# Reading a nanobody interface on Mini-ribonuclease 3

The target is bacterial Mini-ribonuclease 3: MQTLTEKQVNAYSPLALAFLGDSVYECMMRSRILGSANMPNAKLHNLTIRRVCAEYQSAAVDVILPMLTEQEQTVLRRGRNATGNTVPKHADVQTYRRATALECLFGYLHLLGRQDRLEELFAPIWNMELPTEE

The starting binder is a nanobody: EVQLVESGGGLVQPGGSLTLSCAASGFTFSDYSLAWYRQAPGKKRELVAGISSLGYKYYMDSVKGRFTISRDNAKNSVYLQMNSLRAEDTAVYYCAAADDGSDNLDYWGQGTLVTVSS

This is the structural model for those sequences.
């Protein structure tokens, strides 16, 4: 396995980091879902979709924010700002920007080889409860 | 203008229950994520539970299964039901709110004291 230095990782654009982080996050989520129960493929797929959507990822930012180092917060902000600065009147745009920020952080940590940190941050994200329907 | 007002704190014995309430005013409540934080003497403030504007809930490990967060957008209120209380739960509890477009919590209440003691 080849890990990159912080200087090398920071040379990637935030959107390039998010491109990778999208797959890192989904792989971690699918691994948890599969590990929690053996169930029909349709049910696995439904659980995955509900936990990899932008809304879930946006809420996940709230969960991990108190845990982040100053450098990790900087990476998160770079990912959010890469899709343009916030305009509060478009809540779905903010959701997408926050989801991209999370993916940027995950891509960053993955390229640094920080799998232990990824698992540490992912655990409380996994433990979030989905909204009750209504 | 913006206010978050906590209530429901008090003295309770171990194993007891309390319900904390936080009444909000001065902003569009349904657009905000709400959270309960606590701070024990000599310790850092820590996230206890949160609920997003879309209803996603999260809990710190030590309170999971004992505490339940909920919100009532019609009453502009967020609640923390605390069951099976332990001495380690003794702290000042704070209500906090963040705009979904912000990286930081925007507003904090004054806090309400919960003491769990024999």
């Amino acid at each position: 396995m080849q890990t990159l230095t912080e200087k090398q990782v920071n040379a990637y654009s935030p959107l390039a980091l998010a491109f990778l982080g999208d797959s890192v996050y989904e792989c971690m989520m699918r691994s948890r879902i599969l590990g929690s129960a053996n169930m029909p493929n349709a049910k696995l797929h439904n659980l995955t979709i509900r936990r990899v959507c932008a809304e879930y990822q946006s809420a996940a930012v709230d969960v991990i924010l108190p845990m982040l180092t100053e450098q990790e917060q900087t990476v998160l902000r770079r990912g959010r700002n890469a899709t343009g600065n916030t305009v509060p009147k478009h809540a779905d745009v903010q959701t997408y920007r926050r989801a991209t920020a999370l993916e940027c952080l995950f891509g960053y940590l993955h390229l640094l080889g920080r799998q232990d940190r990824l698992e540490e941050l992912f655990a409380p994200i996994w433990n979030m409860e989905l909204p009750t329907e209504e | 203008e913006v206010q978050l007002v906590e209530s429901g704190g008090g003295l309770v014995q171990p194993g007891g229950s309390l319900t904390l309430s936080c009444a909000a005013s001065g902003f569009t409540f349904s657009d905000y994520s709400l959270a309960w934080y606590r701070q024990a003497p000599g310790k850092k403030r820590e996230l206890v539970a949160g609920i997003s504007s879309l209803g996603y809930k999260y809990y710190m490990d030590s309170v999971k299964g004992r505490f339940t967060i909920s919100r009532d957008n019609a009453k502009n209120s967020v609640y923390l039901q605390m069951n099976s209380l332990r001495a380690e739960d003794t702290a000042v509890y704070y209500c906090a709110a963040a705009d979904d477009g912000s990286d930081n919590l925007d507003y904090w209440g004054q806090g309400t004291l919960v003491t769990v003691s024999s």

The target site is mostly helical. It includes acidic E55 and D62, basic R80 and R98, and nonpolar residues such as V61, V63 and L76, along with a loop running from M128 to P131. The binder meets it mainly through its CDR2 and CDR3 loops, while S33 in CDR1 hydrogen-bonds to target D62.

Residues are numbered sequentially along each chain, not by an antibody scheme. All structures and outcomes here are computed rather than measured, so real binding may differ.

## 1. Y56I

Binder Y56, in CDR2, lies against target E55, Y56, A59, M128, L130 and P131. Does Y56I weaken or strengthen the binder's grip?

Prediction: It weakens it. The mutant has no reliable placement on the target, perhaps because isoleucine cannot cover the surface that the ring spans. Tyrosine stays.

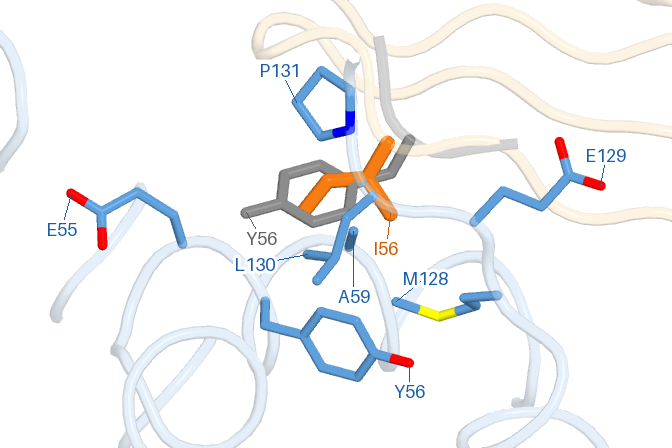
Y56I, with the old side chain gray, the new one orange, and target residues including Y56, M128 and P131 blue. Each close-up shows one of several predicted models, with close polar atoms joined by dashes; the text counts only contacts that most of the models share.

## 2. G55I

Binder G55, in CDR2, only grazes target E129 and P131. How would you characterise the outcome of G55I?

Prediction: Impaired binding. The bound arrangement becomes uncertain. A branched side chain may crowd the target loop or disfavor a backbone shape that glycine allows.

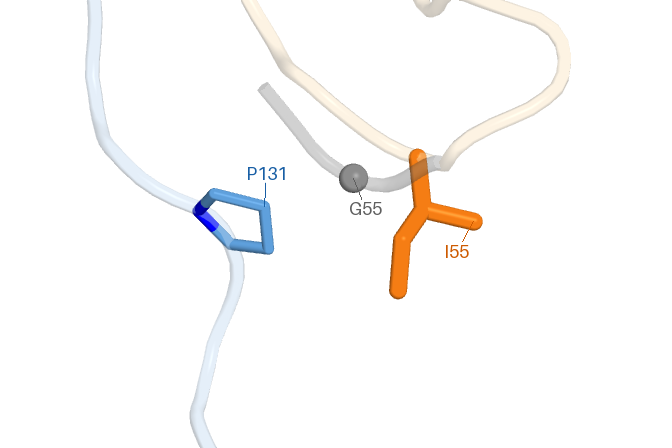
G55I beside target P131.

## 3. G55V

Valine is a smaller replacement for that same glycine near target E129 and P131. Does G55V make the binder stick better?

Prediction: No, it makes binding worse. Again no dependable complex emerges, suggesting that even a short branched side chain is too much here. Glycine stays.

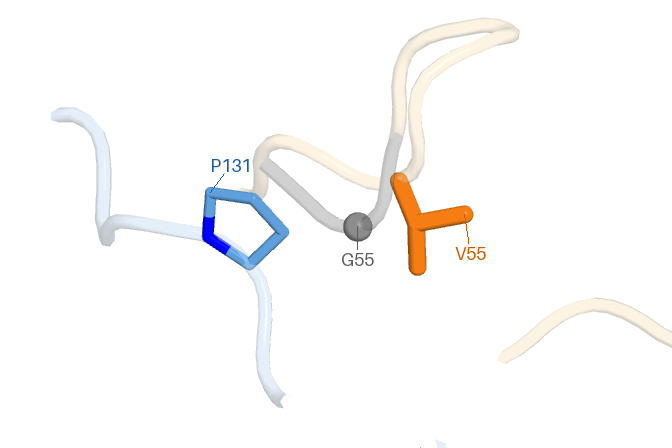
G55V beside target P131.

## 4. D100Q

Binder D100, in CDR3, has a backbone hydrogen bond with target R98 and sits near the negative charge of target D62. Does D100Q loosen or tighten the grip?

Prediction: It tightens it. The backbone bond remains, and glutamine probably relieves repulsion between the acids while staying polar. This mutant becomes the best design so far.

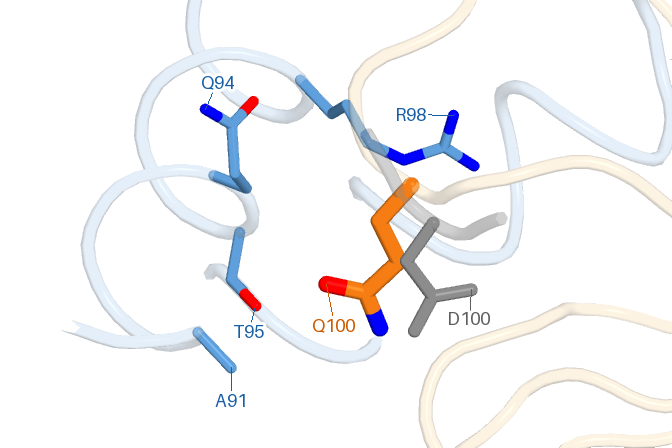
D100Q with target A91, Q94, T95 and R98.

## 5. Y58H

In the best design so far, binder Y58 in CDR2 rests against target V63. What binding outcome do you expect from Y58H?

Prediction: Improved binding, and the edit is carried forward. Histidine also rests against V63, so the contacts do not explain the gain. A smaller polar ring may simply fit better.

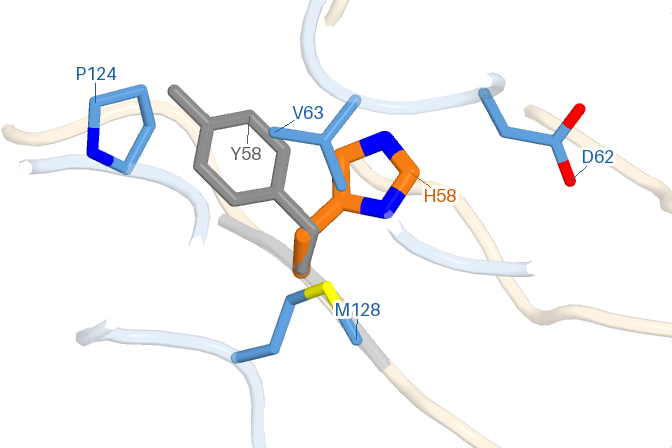
Y58H with target D62, V63, P124 and M128.

## 6. K57Y

Binder K57, in CDR2, hydrogen-bonds to target E129, backbone to backbone. Does K57Y help the binder stick?

Prediction: No, it makes binding much worse, and the binder cannot be placed with confidence. Although the bond uses only backbone atoms, lysine's charge or flexibility may suit this acidic neighbor better than a bulky ring does.

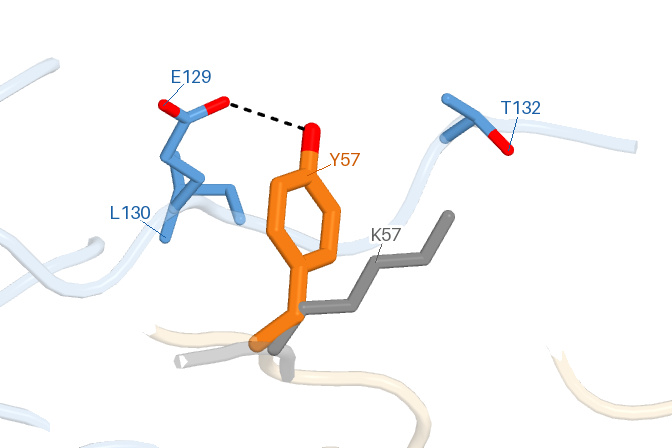
K57Y with target E129, L130 and T132.

## 7. Y59S

Binder Y59, in CDR2, leans on target E129 in the best design so far. Does Y59S weaken or strengthen the grip?

Prediction: It weakens it. Serine keeps no consistent contact with the target, probably because it is too short to reach.

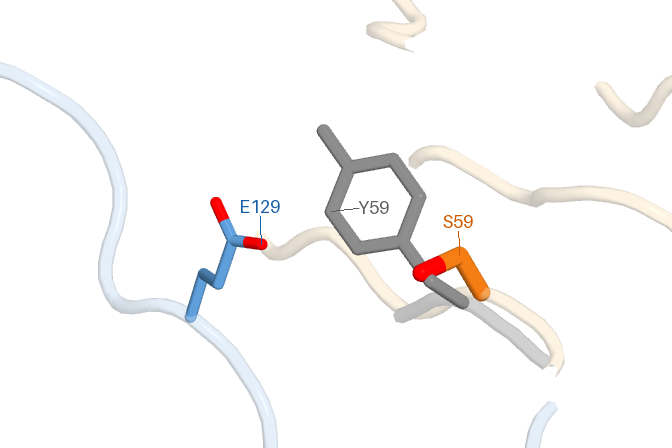
Y59S beside target E129.

## 8. Y56V

Binder Y56 still bridges the target's helical E55, Y56 and A59 and its loop residues M128, L130 and P131. How would you characterise binding after Y56V?

Prediction: Greatly impaired binding. No trustworthy arrangement is found. Valine is likely too small to span helix and loop.

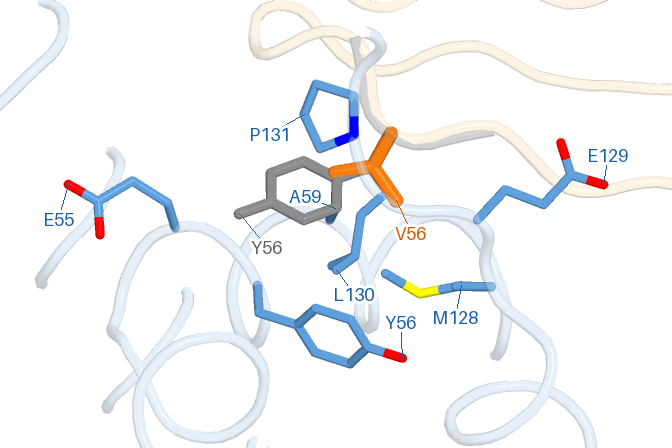
Y56V laid onto the earlier design's pose, with target residues including Y56, A59 and M128.

## 9. Q100F

Binder Q100 now lies against target R98 as well as keeping its backbone hydrogen bond there. Does Q100F make the binder stick better?

Prediction: No, binding is far worse, and the mutant's position is uncertain. Phenylalanine is uncharged too, so neutrality alone seems insufficient. Its ring may be too bulky or too nonpolar for this spot.

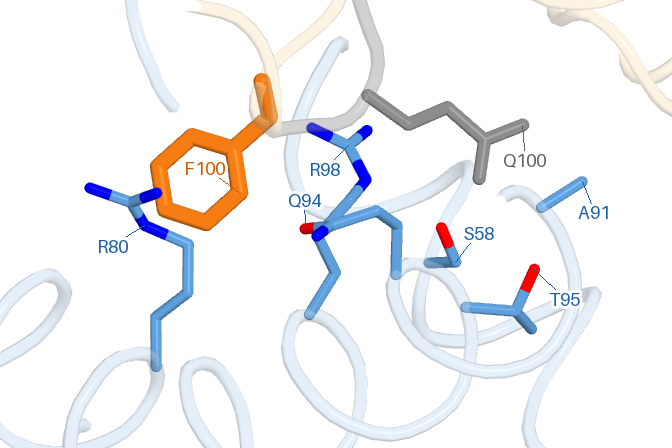
Q100F laid onto the earlier design's pose, with target residues including R80, Q94 and R98.

## 10. Q100D

Q100D returns the binder glutamine beside target R98 to aspartate, this time with binder H58 present. Does the grip weaken or strengthen?

Prediction: It weakens. Aspartate keeps the backbone bond but lies against target Q94 instead of R98. Its charge may again be unfavorable, although the close approach to target D62 does not reappear. Glutamine stays.

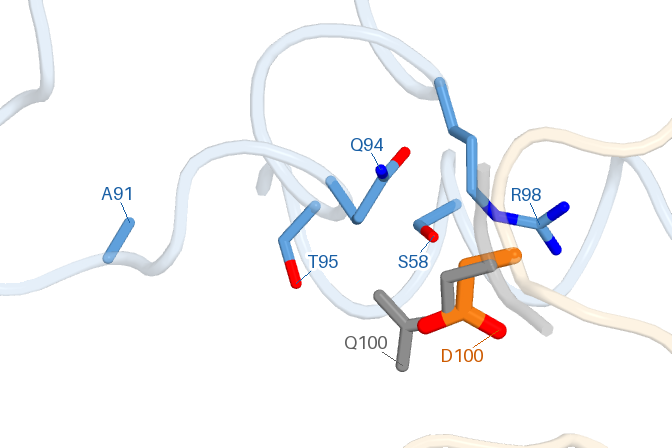
Q100D with target residues including Q94, T95 and R98.

## 11. Y59I

Y59I replaces the binder ring that leans on target E129 with a branched, nonpolar side chain. What is the binding outcome?

Prediction: Impaired binding. Isoleucine only brushes E129. Together with the serine result, this suggests that the ring's reach or flat shape matters.

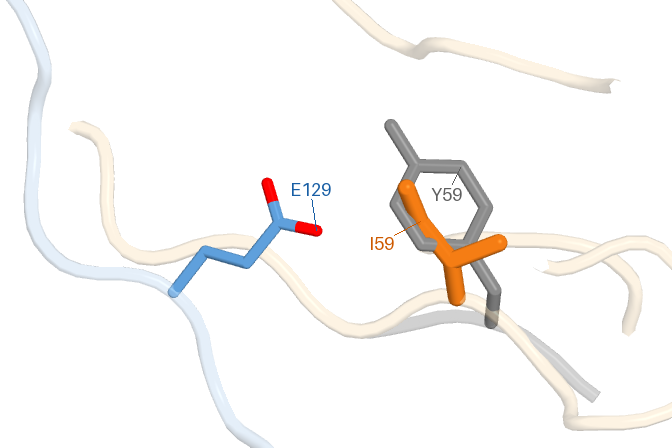
Y59I beside target E129.

## 12. H58V

Binder H58 sits against the nonpolar target residue V63. Does H58V improve the binder's hold?

Prediction: No, it makes binding much worse, leaving no reliable bound structure. Tyrosine and histidine both maintain this contact, so a ring may matter more than matching one nonpolar side chain with another.

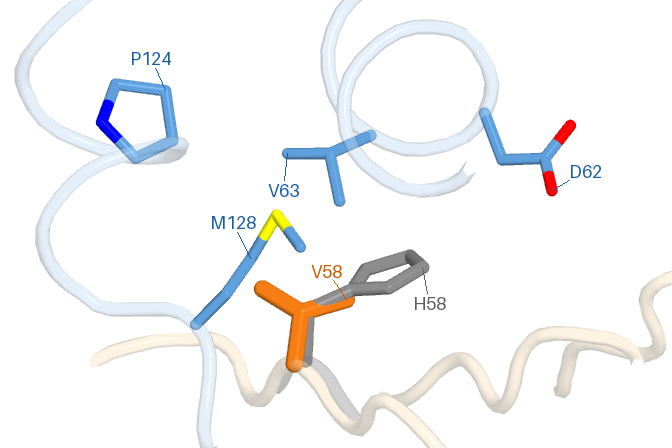
H58V with target D62, V63, P124 and M128.

## 13. Y56L

Y56L puts leucine where the binder's tyrosine meets target E55, Y56, A59, M128, L130 and P131. Does it loosen or tighten the grip?

Prediction: It loosens it greatly, and the placement is again doubtful. With isoleucine, valine and leucine all losing, this patch appears to need tyrosine's broad ring, its hydroxyl, or both.

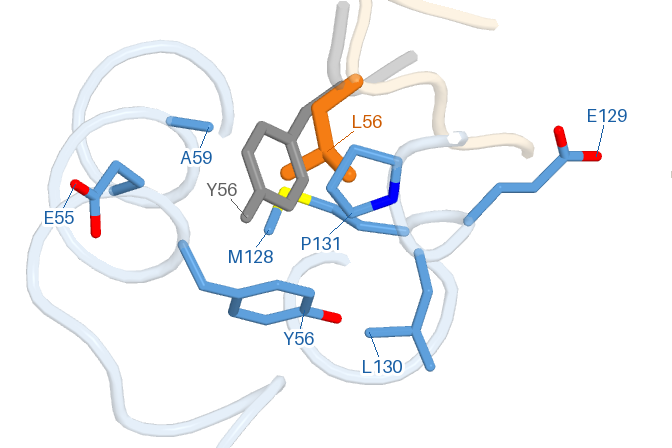
Y56L with target residues including E55, Y56, L130 and P131.

## 14. D99N

Binder D99, in CDR3, has no lasting contact with the target. How would you characterise the outcome of D99N?

Prediction: Essentially unchanged binding. Asparagine makes no lasting contact either, so the charge here probably matters little to the interface. The edit is not kept.

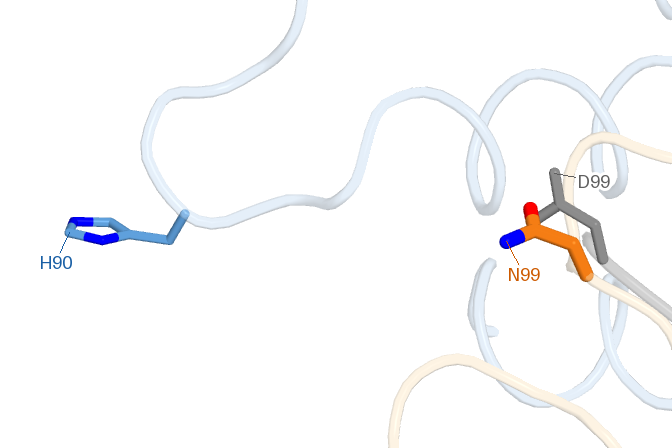
D99N with target H90.

## 15. G101H

Binder G101, in CDR3, forms a backbone hydrogen bond with target R80. Does G101H make the binder stick better?

Prediction: No, binding stays roughly where it was. Histidine keeps the bond and meets target Q94, while binder D103 gains a salt bridge to target R98. The contacts do not explain why these additions bring no clear benefit. Glycine stays.

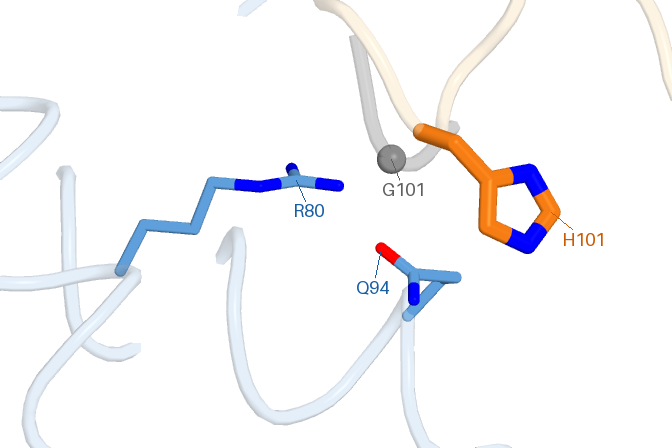
G101H with target R80 and Q94.

## 16. S102M

Binder S102, in CDR3, makes only glancing contact with target R80 and R98. Does S102M weaken or strengthen the grip?

Prediction: It strengthens it. Methionine nestles among target V61, L76, R80, R98 and A101. Its long, flexible side chain probably fills a nonpolar hollow that serine cannot reach. The edit joins the best design so far.

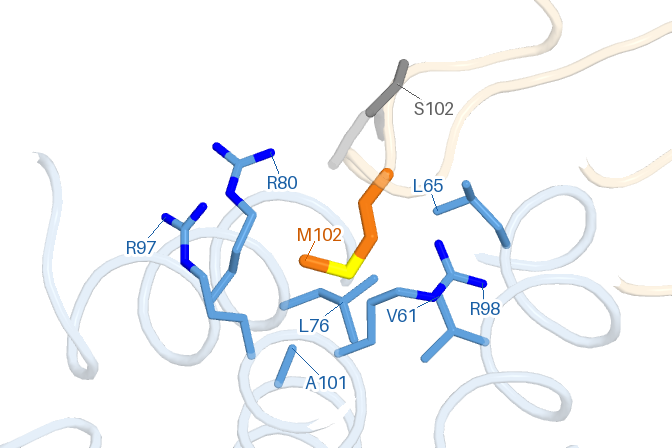
S102M with target residues including V61, L76, R80, R98 and A101.

## 17. Y59F

Y59F removes only the hydroxyl from the binder tyrosine resting on target E129. What binding outcome do you expect?

Prediction: Binding is about the same. Phenylalanine preserves the contact, supporting the idea that the ring is what serine and isoleucine lack. Tyrosine is retained.

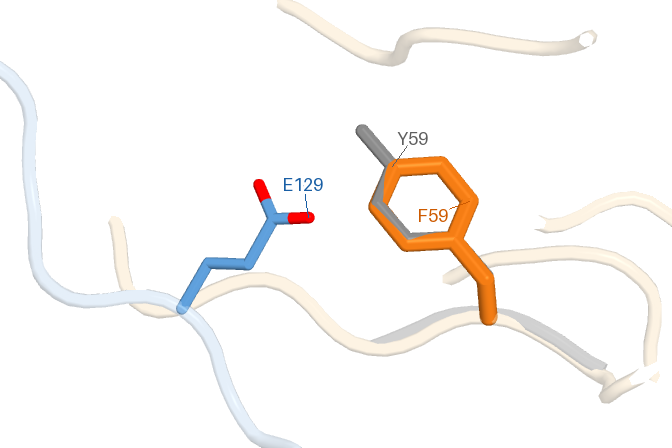
Y59F beside target E129.

## 18. A98L

Binder A98, in CDR3, does not consistently touch the target. Does A98L help the binder stick?

Prediction: Yes, it improves binding, and the edit is kept. Leucine reaches target D62. It cannot pair with that residue's charge, so the gain likely comes from filling space beside it.

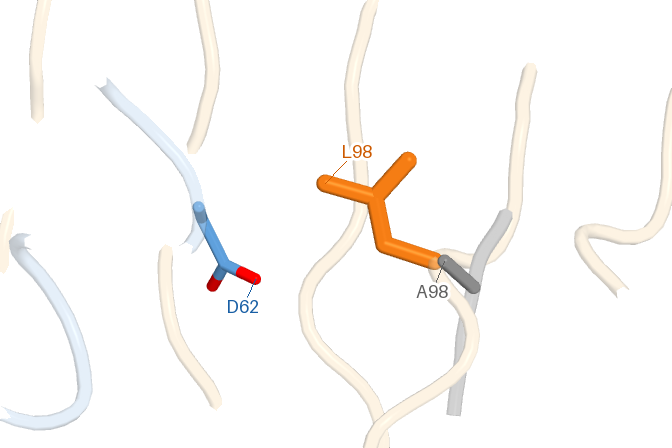
A98L beside target D62.

## What the target wants from a binder

The best design overall carries Y58H, A98L, D100Q and S102M. It is predicted to bind far better than the start, and its interface is modelled with confidence.

Its sequence is: EVQLVESGGGLVQPGGSLTLSCAASGFTFSDYSLAWYRQAPGKKRELVAGISSLGYKHYMDSVKGRFTISRDNAKNSVYLQMNSLRAEDTAVYYCAALDQGMDNLDYWGQGTLVTVSS

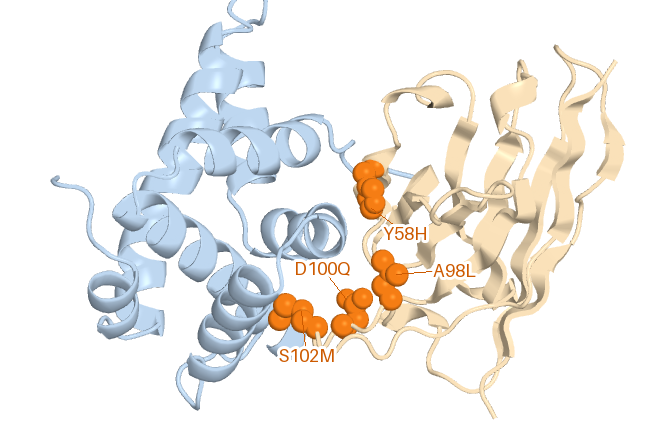
The final complex, with the target pale blue, the binder pale orange, and side chains that differ from the start as orange spheres.

In the binder's CDR2, the predictions favor tyrosine at 56 to span the target's helix and loop, histidine at 58 against target V63, and tyrosine or phenylalanine at 59 against target E129. They also favor keeping glycine at 55 and lysine at 57, whose backbone pairs with that of target E129.

In CDR3, they favor leucine at 98 beside target D62, neutral but polar glutamine at 100, and methionine at 102 reaching toward target V61, L76 and A101. Polar links surround these: binder G101 and D103 engage target R80, and binder N104 bonds to target Q73. Outside CDR3, binder S33 bonds to target D62, and framework K64 to the backbone of target N127.

The predictions argue against replacing the binder's rings at 56, 58 or 59 with small or aliphatic side chains, adding branched bulk at 55, putting tyrosine at 57, or placing an acid or a large nonpolar ring at 100.